# Editing a nanobody against a TonB family protein

The target was a TonB family protein from Saprospiraceae: MKQIFALFFLISSLGLSQVHAQEGEEPRFPGCEDALDYDCADMKMLQFLFSNLKHPQAAKDANVQGTVVASFTVKADGSISAPSVKEGLGHGCDEEVIRLINLMPKWIPGTDPEGNPIDMEWEIDVKFKN

The starting nanobody, numbered sequentially along its chain, was: QVQLVETGGGLVQPGGSLRLSCTASGFTFSRHLMNWVRQAPGKGLEWLSSISLNGRDTLYADSVKGRFTISRDNAKNTLYLQMNSLQPDDTAVYFCAKDNRTRPHIHMAYWGQGTQVTVSS

All structures and binding outcomes here were computed predictions, with no experiment behind them.

1. The first variant changed binder leucine 53 to alanine and arginine 103 to phenylalanine. Leu53 had grazed target Asp39, while Arg103 formed salt bridges with target Glu26 and Asp42. With these edits introduced, predicted binding improved greatly over the start, making this variant the reference. Ala53's backbone hydrogen-bonded to target Asp39, Phe103 lay against target Glu26 and Trp122, and binder Arg101 took up the Glu26 bridge. Either edit could have been responsible.

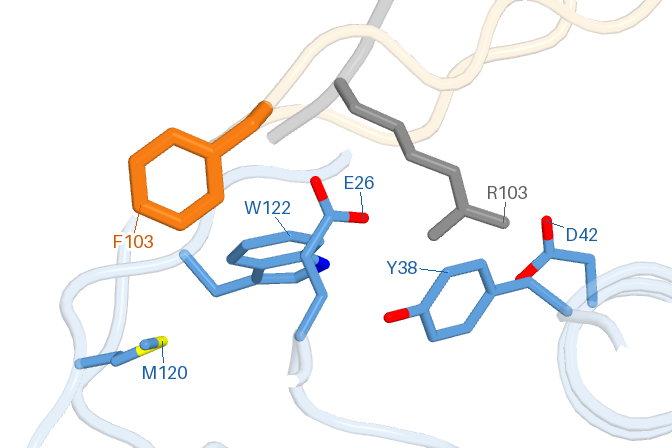
Arginine 103 (gray) to phenylalanine (orange), with target Glu26, Asp42 and Trp122 in blue. In every panel, a dashed line is a polar contact in that particular model; a bond that most other predictions lack is treated as absent in the text.

2. Next came phenylalanine 103 to glycine and histidine 107 to serine. The old rings had touched target Glu26 and Trp122, and Asp125, respectively. Honestly, the prediction looked like a wash, and the reference stayed. Ser107 kept a hydrogen bond to target Asp125 while Gly103 made little contact, suggesting Phe103 was dispensable.

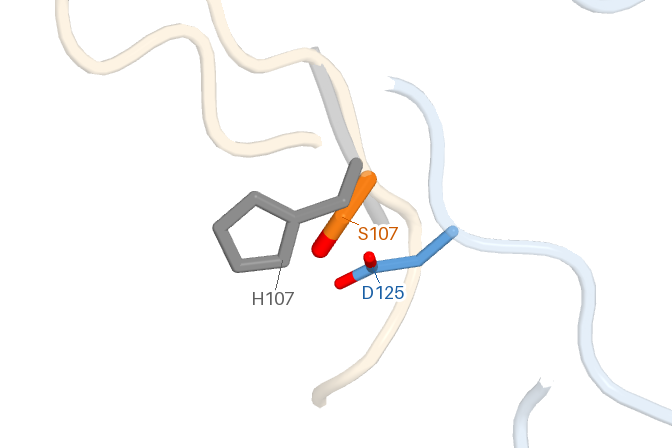
Histidine 107 to serine, beside target Asp125.

3. This variant changed aspartate 57 to threonine, phenylalanine 103 to arginine and proline 104 to glycine. Asp57 had skimmed target Met43, and the other two rested on target Trp122. One would expect tighter binding from the resulting model, which became the reference. Thr57 settled against target Met43, plausibly suiting that greasy side chain better than a charge had. Gly104 kept the backbone bond to target Glu123, and Arg103 made only light contact.

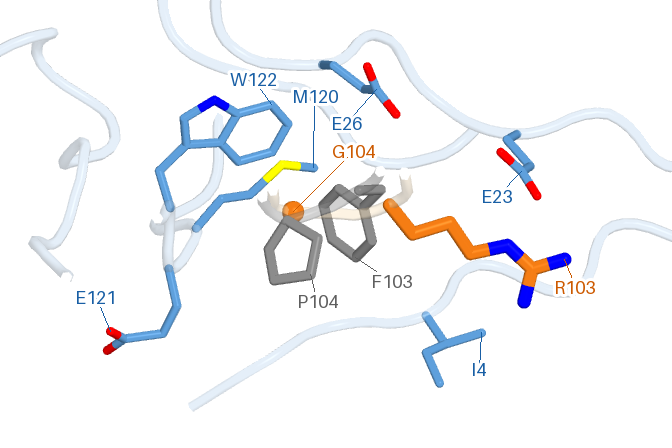
Proline 104 to glycine and phenylalanine 103 to arginine, near target Glu23, Glu26 and Trp122.

4. The edits were asparagine 35 to serine and aspartate 99 to threonine. Asn35 had brushed target Leu46, and Asp99 sat near target Asp42. With both acquired, the complex was predicted to be more stable, and both were carried forward. The new residues only grazed target Leu46, so relief of charge repulsion seemed the likeliest reason.

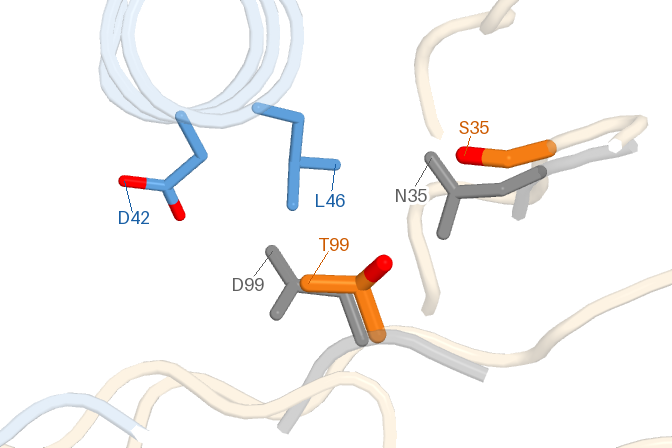
Aspartate 99 to threonine and asparagine 35 to serine, with target Asp42 and Leu46.

5. This variant combined leucine 33 to histidine, threonine 57 to isoleucine and glycine 104 to alanine. Leu33, in CDR1, had covered target Asp39, Asp42 and Met43; Thr57 met target Met43, and Gly104 target Glu123. After the edits, predicted affinity was much lower. His33 lost target Asp39, and framework contacts with target Lys127, Lys129 and Asn130 disappeared. A polar ring may have fitted poorly against the helix.

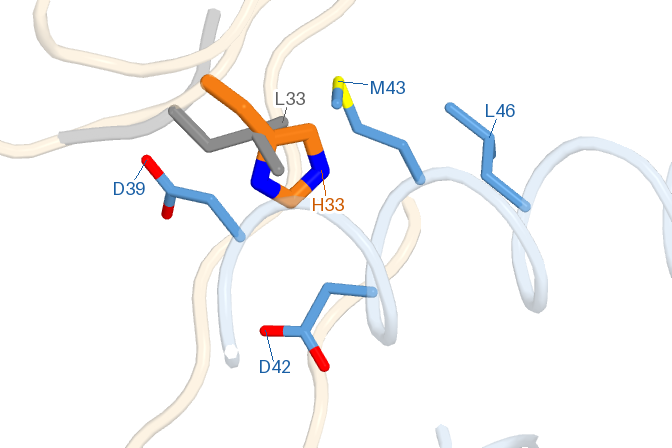
Leucine 33 to histidine, with target Asp39, Asp42 and Met43.

6. Leucine 33 to aspartate came with serine 52 to valine and threonine 58 to valine. Leu33 and Ser52 had both touched target Asp39, while Thr58 hardly reached target Met43. The predicted effect on binding was a large reduction. Val52 added contact with target Met43, but Asp33 sat near target Asp42, probably replacing useful packing with repulsion.

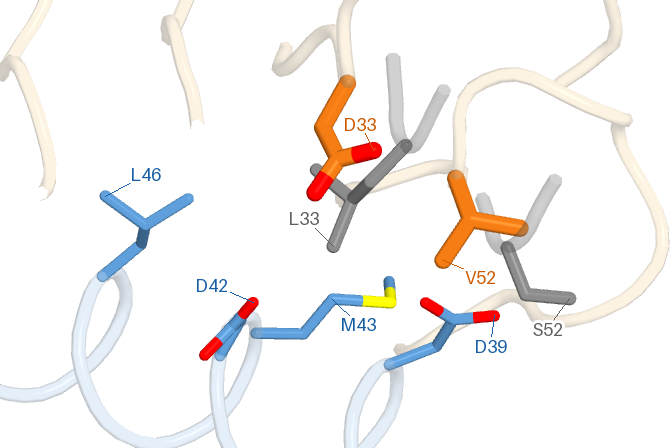
Leucine 33 to aspartate and serine 52 to valine, with target Asp39, Asp42 and Met43.

7. Next were leucine 59 to serine and arginine 101 to glutamate. Leu59 had spanned target Met43, Lys44 and Gln47, and Arg101 bridged target Glu26 and Asp42. With these introduced, modelled binding weakened sharply. Ser59 retained only target Met43, and Glu101 found no steady partner. Lost packing and an acid facing acids probably both hurt.

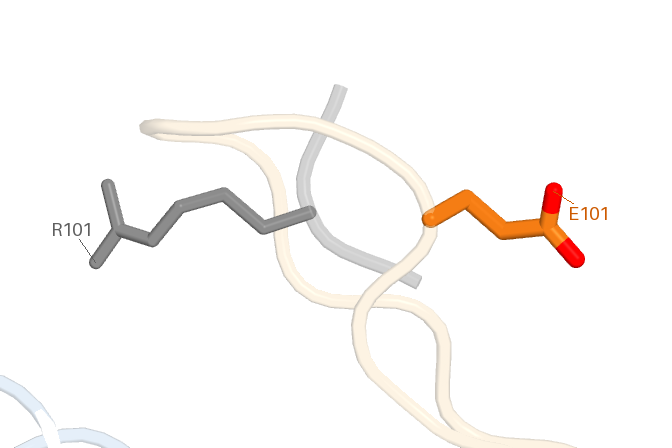
Arginine 101 to glutamate, with the old binder overlaid on the new pose and no target residue close enough to draw.

8. This variant changed serine 35 to asparagine, histidine 105 to phenylalanine and isoleucine 106 to leucine. Ser35 had grazed target Leu46, His105 hydrogen-bonded to target Glu123 and Asp125, and Ile106 touched target Asp42, Met45 and Trp122. The prediction looked like an improvement, and this became the reference. Phe105 and Leu106 had fewer partners, but binder Arg103 and Gly104 gained hydrogen bonds to target Gly24 and Glu26, respectively. CDR3 may have seated better as a whole.

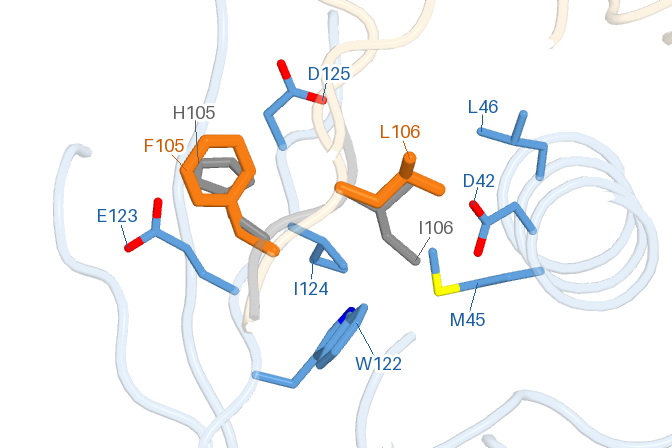
Isoleucine 106 to leucine and histidine 105 to phenylalanine, with target Met45, Glu123 and Asp125.

9. The edits were arginine 101 to lysine and arginine 103 to lysine. Arg101 had paired with target Glu26 and Asp42, and Arg103 with target Glu23. One would expect this variant to bind far more weakly than the reference. Lys101 kept both bridges, but Lys103 lost its bridge and the bond to target Gly24. Charge alone apparently could not replace arginine's reach and hydrogen bonding.

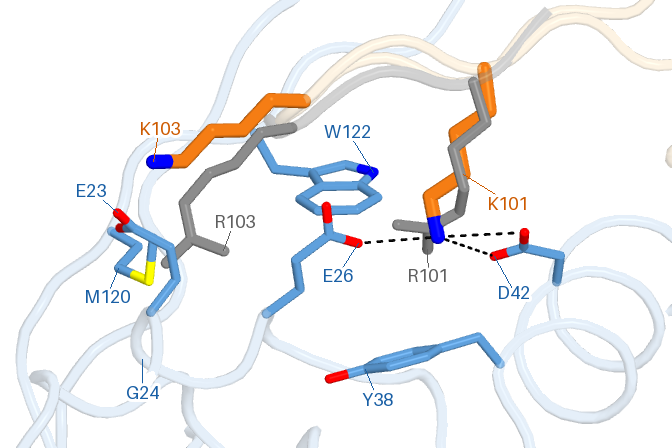
Arginines 101 and 103 to lysine, with target Glu23, Gly24, Glu26 and Asp42.

10. This variant changed threonine 57 to phenylalanine, arginine 101 to isoleucine and phenylalanine 105 to methionine. Arg101 had held its two bridges, while Thr57 and Phe105 touched target Met43 and Glu123, respectively. With all three acquired, the modelled complex was much less stable. Phe57 reached target Cys40, but Ile101 made no bridges, probably a costly loss among acidic neighbours.

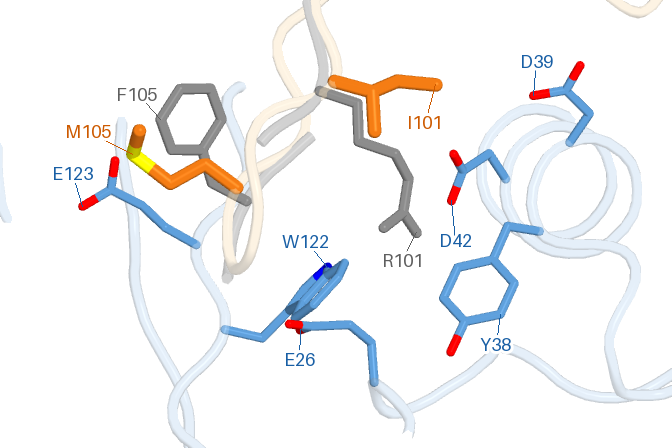
Arginine 101 to isoleucine and phenylalanine 105 to methionine, with target Glu26, Asp42 and Glu123.

11. Next came leucine 33 to isoleucine, arginine 103 to proline and phenylalanine 105 to histidine. Their target partners had included Met43, Glu23 and Glu123, respectively. After the edits, computed affinity was lower. Ile33 kept its packing and His105 added a hydrogen bond, so Pro103's loss of target Glu23 and Gly24 was a plausible cause.

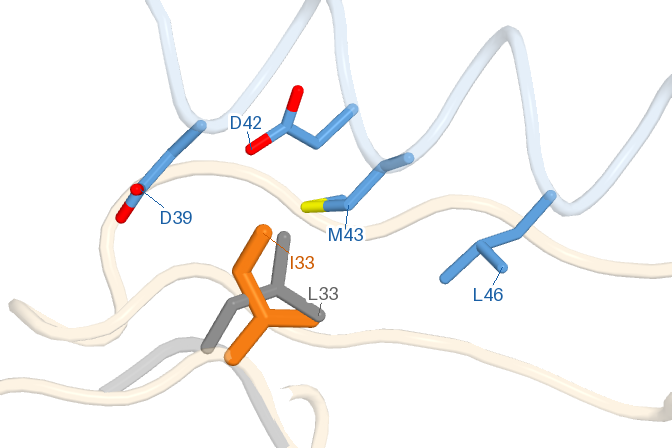
Leucine 33 to isoleucine, with target Asp39, Asp42 and Met43.

12. This variant combined threonine 102 to valine, leucine 106 to isoleucine and alanine 109 to glutamate. Only Leu106 had made substantial contact, with target Asp42, Met45 and Glu123. The predicted effect was neutral, and the reference stayed. Ile106 kept those partners and added target Trp122, while the others remained peripheral, which probably explained the tolerance.

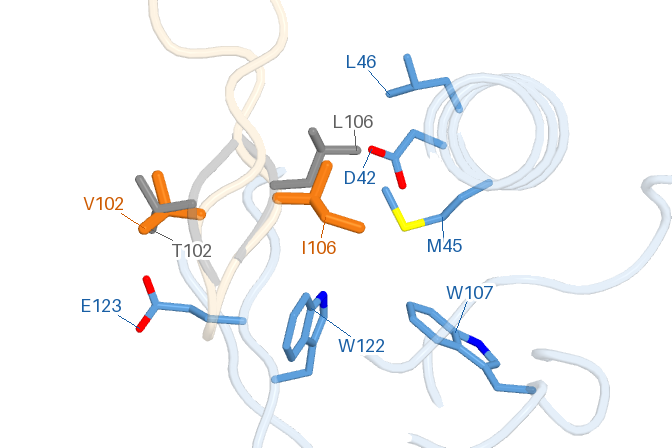
Leucine 106 to isoleucine and threonine 102 to valine, with target Asp42, Met45 and Trp122.

13. The edits were arginine 103 to phenylalanine, glycine 104 to tryptophan and leucine 106 to isoleucine. Arg103 and Gly104 had bonded to the target loop spanning Glu23 to Glu26, and Leu106 touched target Met45. With these introduced, predicted binding weakened. Phe103 lay against target Glu26 and Met120, but the loop bonds vanished, perhaps outweighing the new packing.

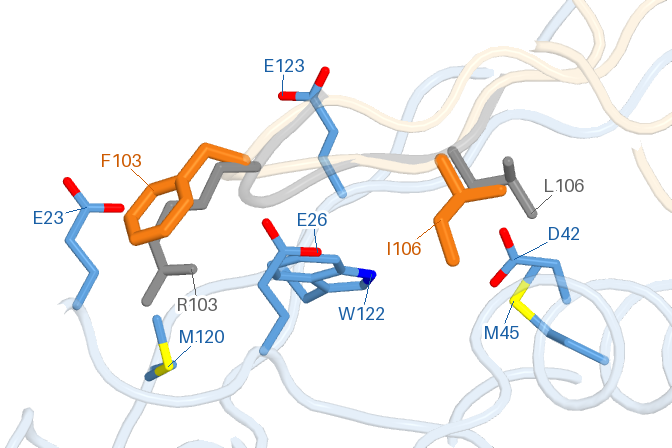
Leucine 106 to isoleucine and arginine 103 to phenylalanine, with target Glu26, Met45 and Met120.

14. Arginine 101 to asparagine came with phenylalanine 105 to valine. Arg101 had bridged target Glu26 and Asp42, and Phe105 leaned on target Glu123. Honestly, the model looked like a wash, leaving the reference unchanged. Val105 made little contact, while Asn101 hydrogen-bonded to target Asp42, suggesting a neutral donor could stand in for the charge.

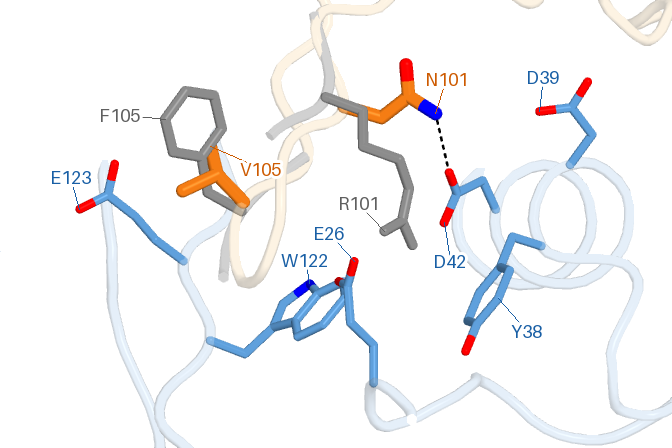
Arginine 101 to asparagine and phenylalanine 105 to valine, with target Glu26, Asp42 and Glu123.

15. This variant changed serine 52 to histidine, glycine 104 to isoleucine and histidine 107 to arginine. Ser52 had touched target Asp39, Gly104 bonded to target Glu26, and His107 nestled against target Val69 and Ile124. One would expect weaker binding than the reference from this model. His52 bonded to target Asp37 and Arg107 bridged target Glu123, but losing Gly104's Glu26 bond and His107's hydrophobic contacts may have cost more.

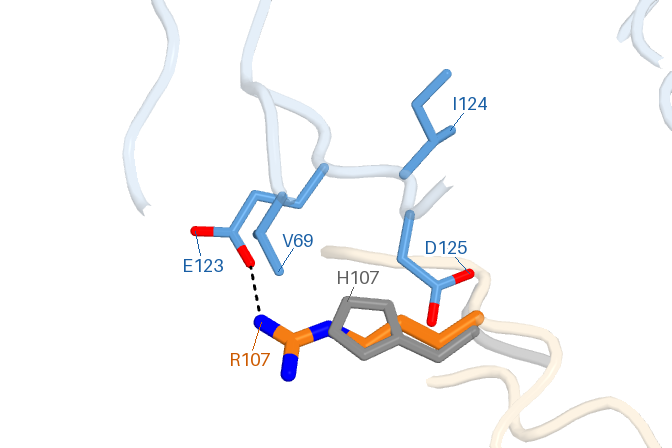
Histidine 107 to arginine, with target Val69, Glu123, Ile124 and Asp125.

16. The edits were glycine 104 to serine, leucine 106 to arginine and methionine 108 to alanine. Gly104 and Leu106 had paired with target Glu123's backbone, and Met108 covered target Leu46 and Phe50. With these acquired, the predicted complex was far less stable. The binder shifted, Arg106 bridged target Glu87, and Ser104 and Ala108 made little contact. Removing two hydrophobic anchors probably unseated CDR3.

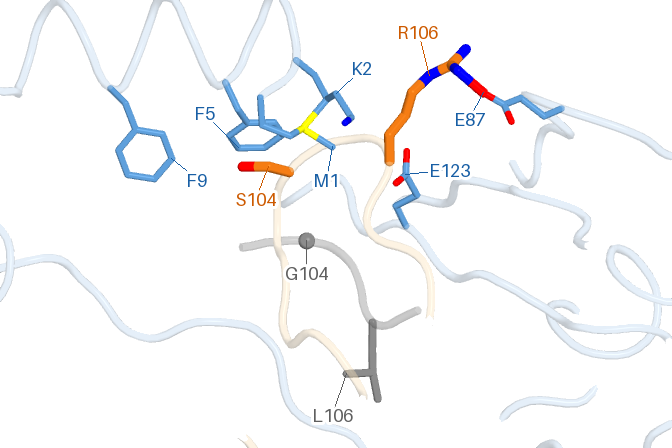
Leucine 106 to arginine and glycine 104 to serine, with target Glu87 and Glu123 and the old binder overlaid on the new pose.

Variant 8 was the best overall, predicted to bind far better than the start. It differed by Ala53, Thr57, Thr99, Gly104, Phe105 and Leu106: QVQLVETGGGLVQPGGSLRLSCTASGFTFSRHLMNWVRQAPGKGLEWLSSISANGRTTLYADSVKGRFTISRDNAKNTLYLQMNSLQPDDTAVYFCAKTNRTRGFLHMAYWGQGTQVTVSS

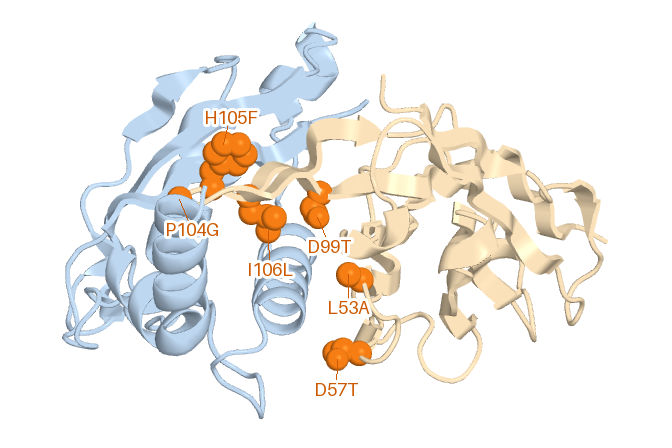
The final complex, with the target pale blue, the binder pale orange and side chains differing from the start as orange spheres.

The predictions favored hydrophobic cover for the target helix: binder Leu33 and Leu59, joined by Thr57, on target Met43; leucine or isoleucine at 106 on target Met45; and Met108 with framework Val37, Leu45 and Trp47 around target Phe50. CDR3's backbone paired with the target strand at Glu123, and designs fared best with glycine at 104.

Facing the target's acids, the predictions favored arginine or asparagine at binder position 101, an uncharged residue at 99 and, once it engaged target Glu23 and Gly24, arginine at 103. Positions 102, 105 and 109 looked tolerant. Acids near target Asp42, polar residues at 33, bulk at 104 and loss of the anchors at 106 and 108 looked worth avoiding, though each preference was inferred from edits made in combination.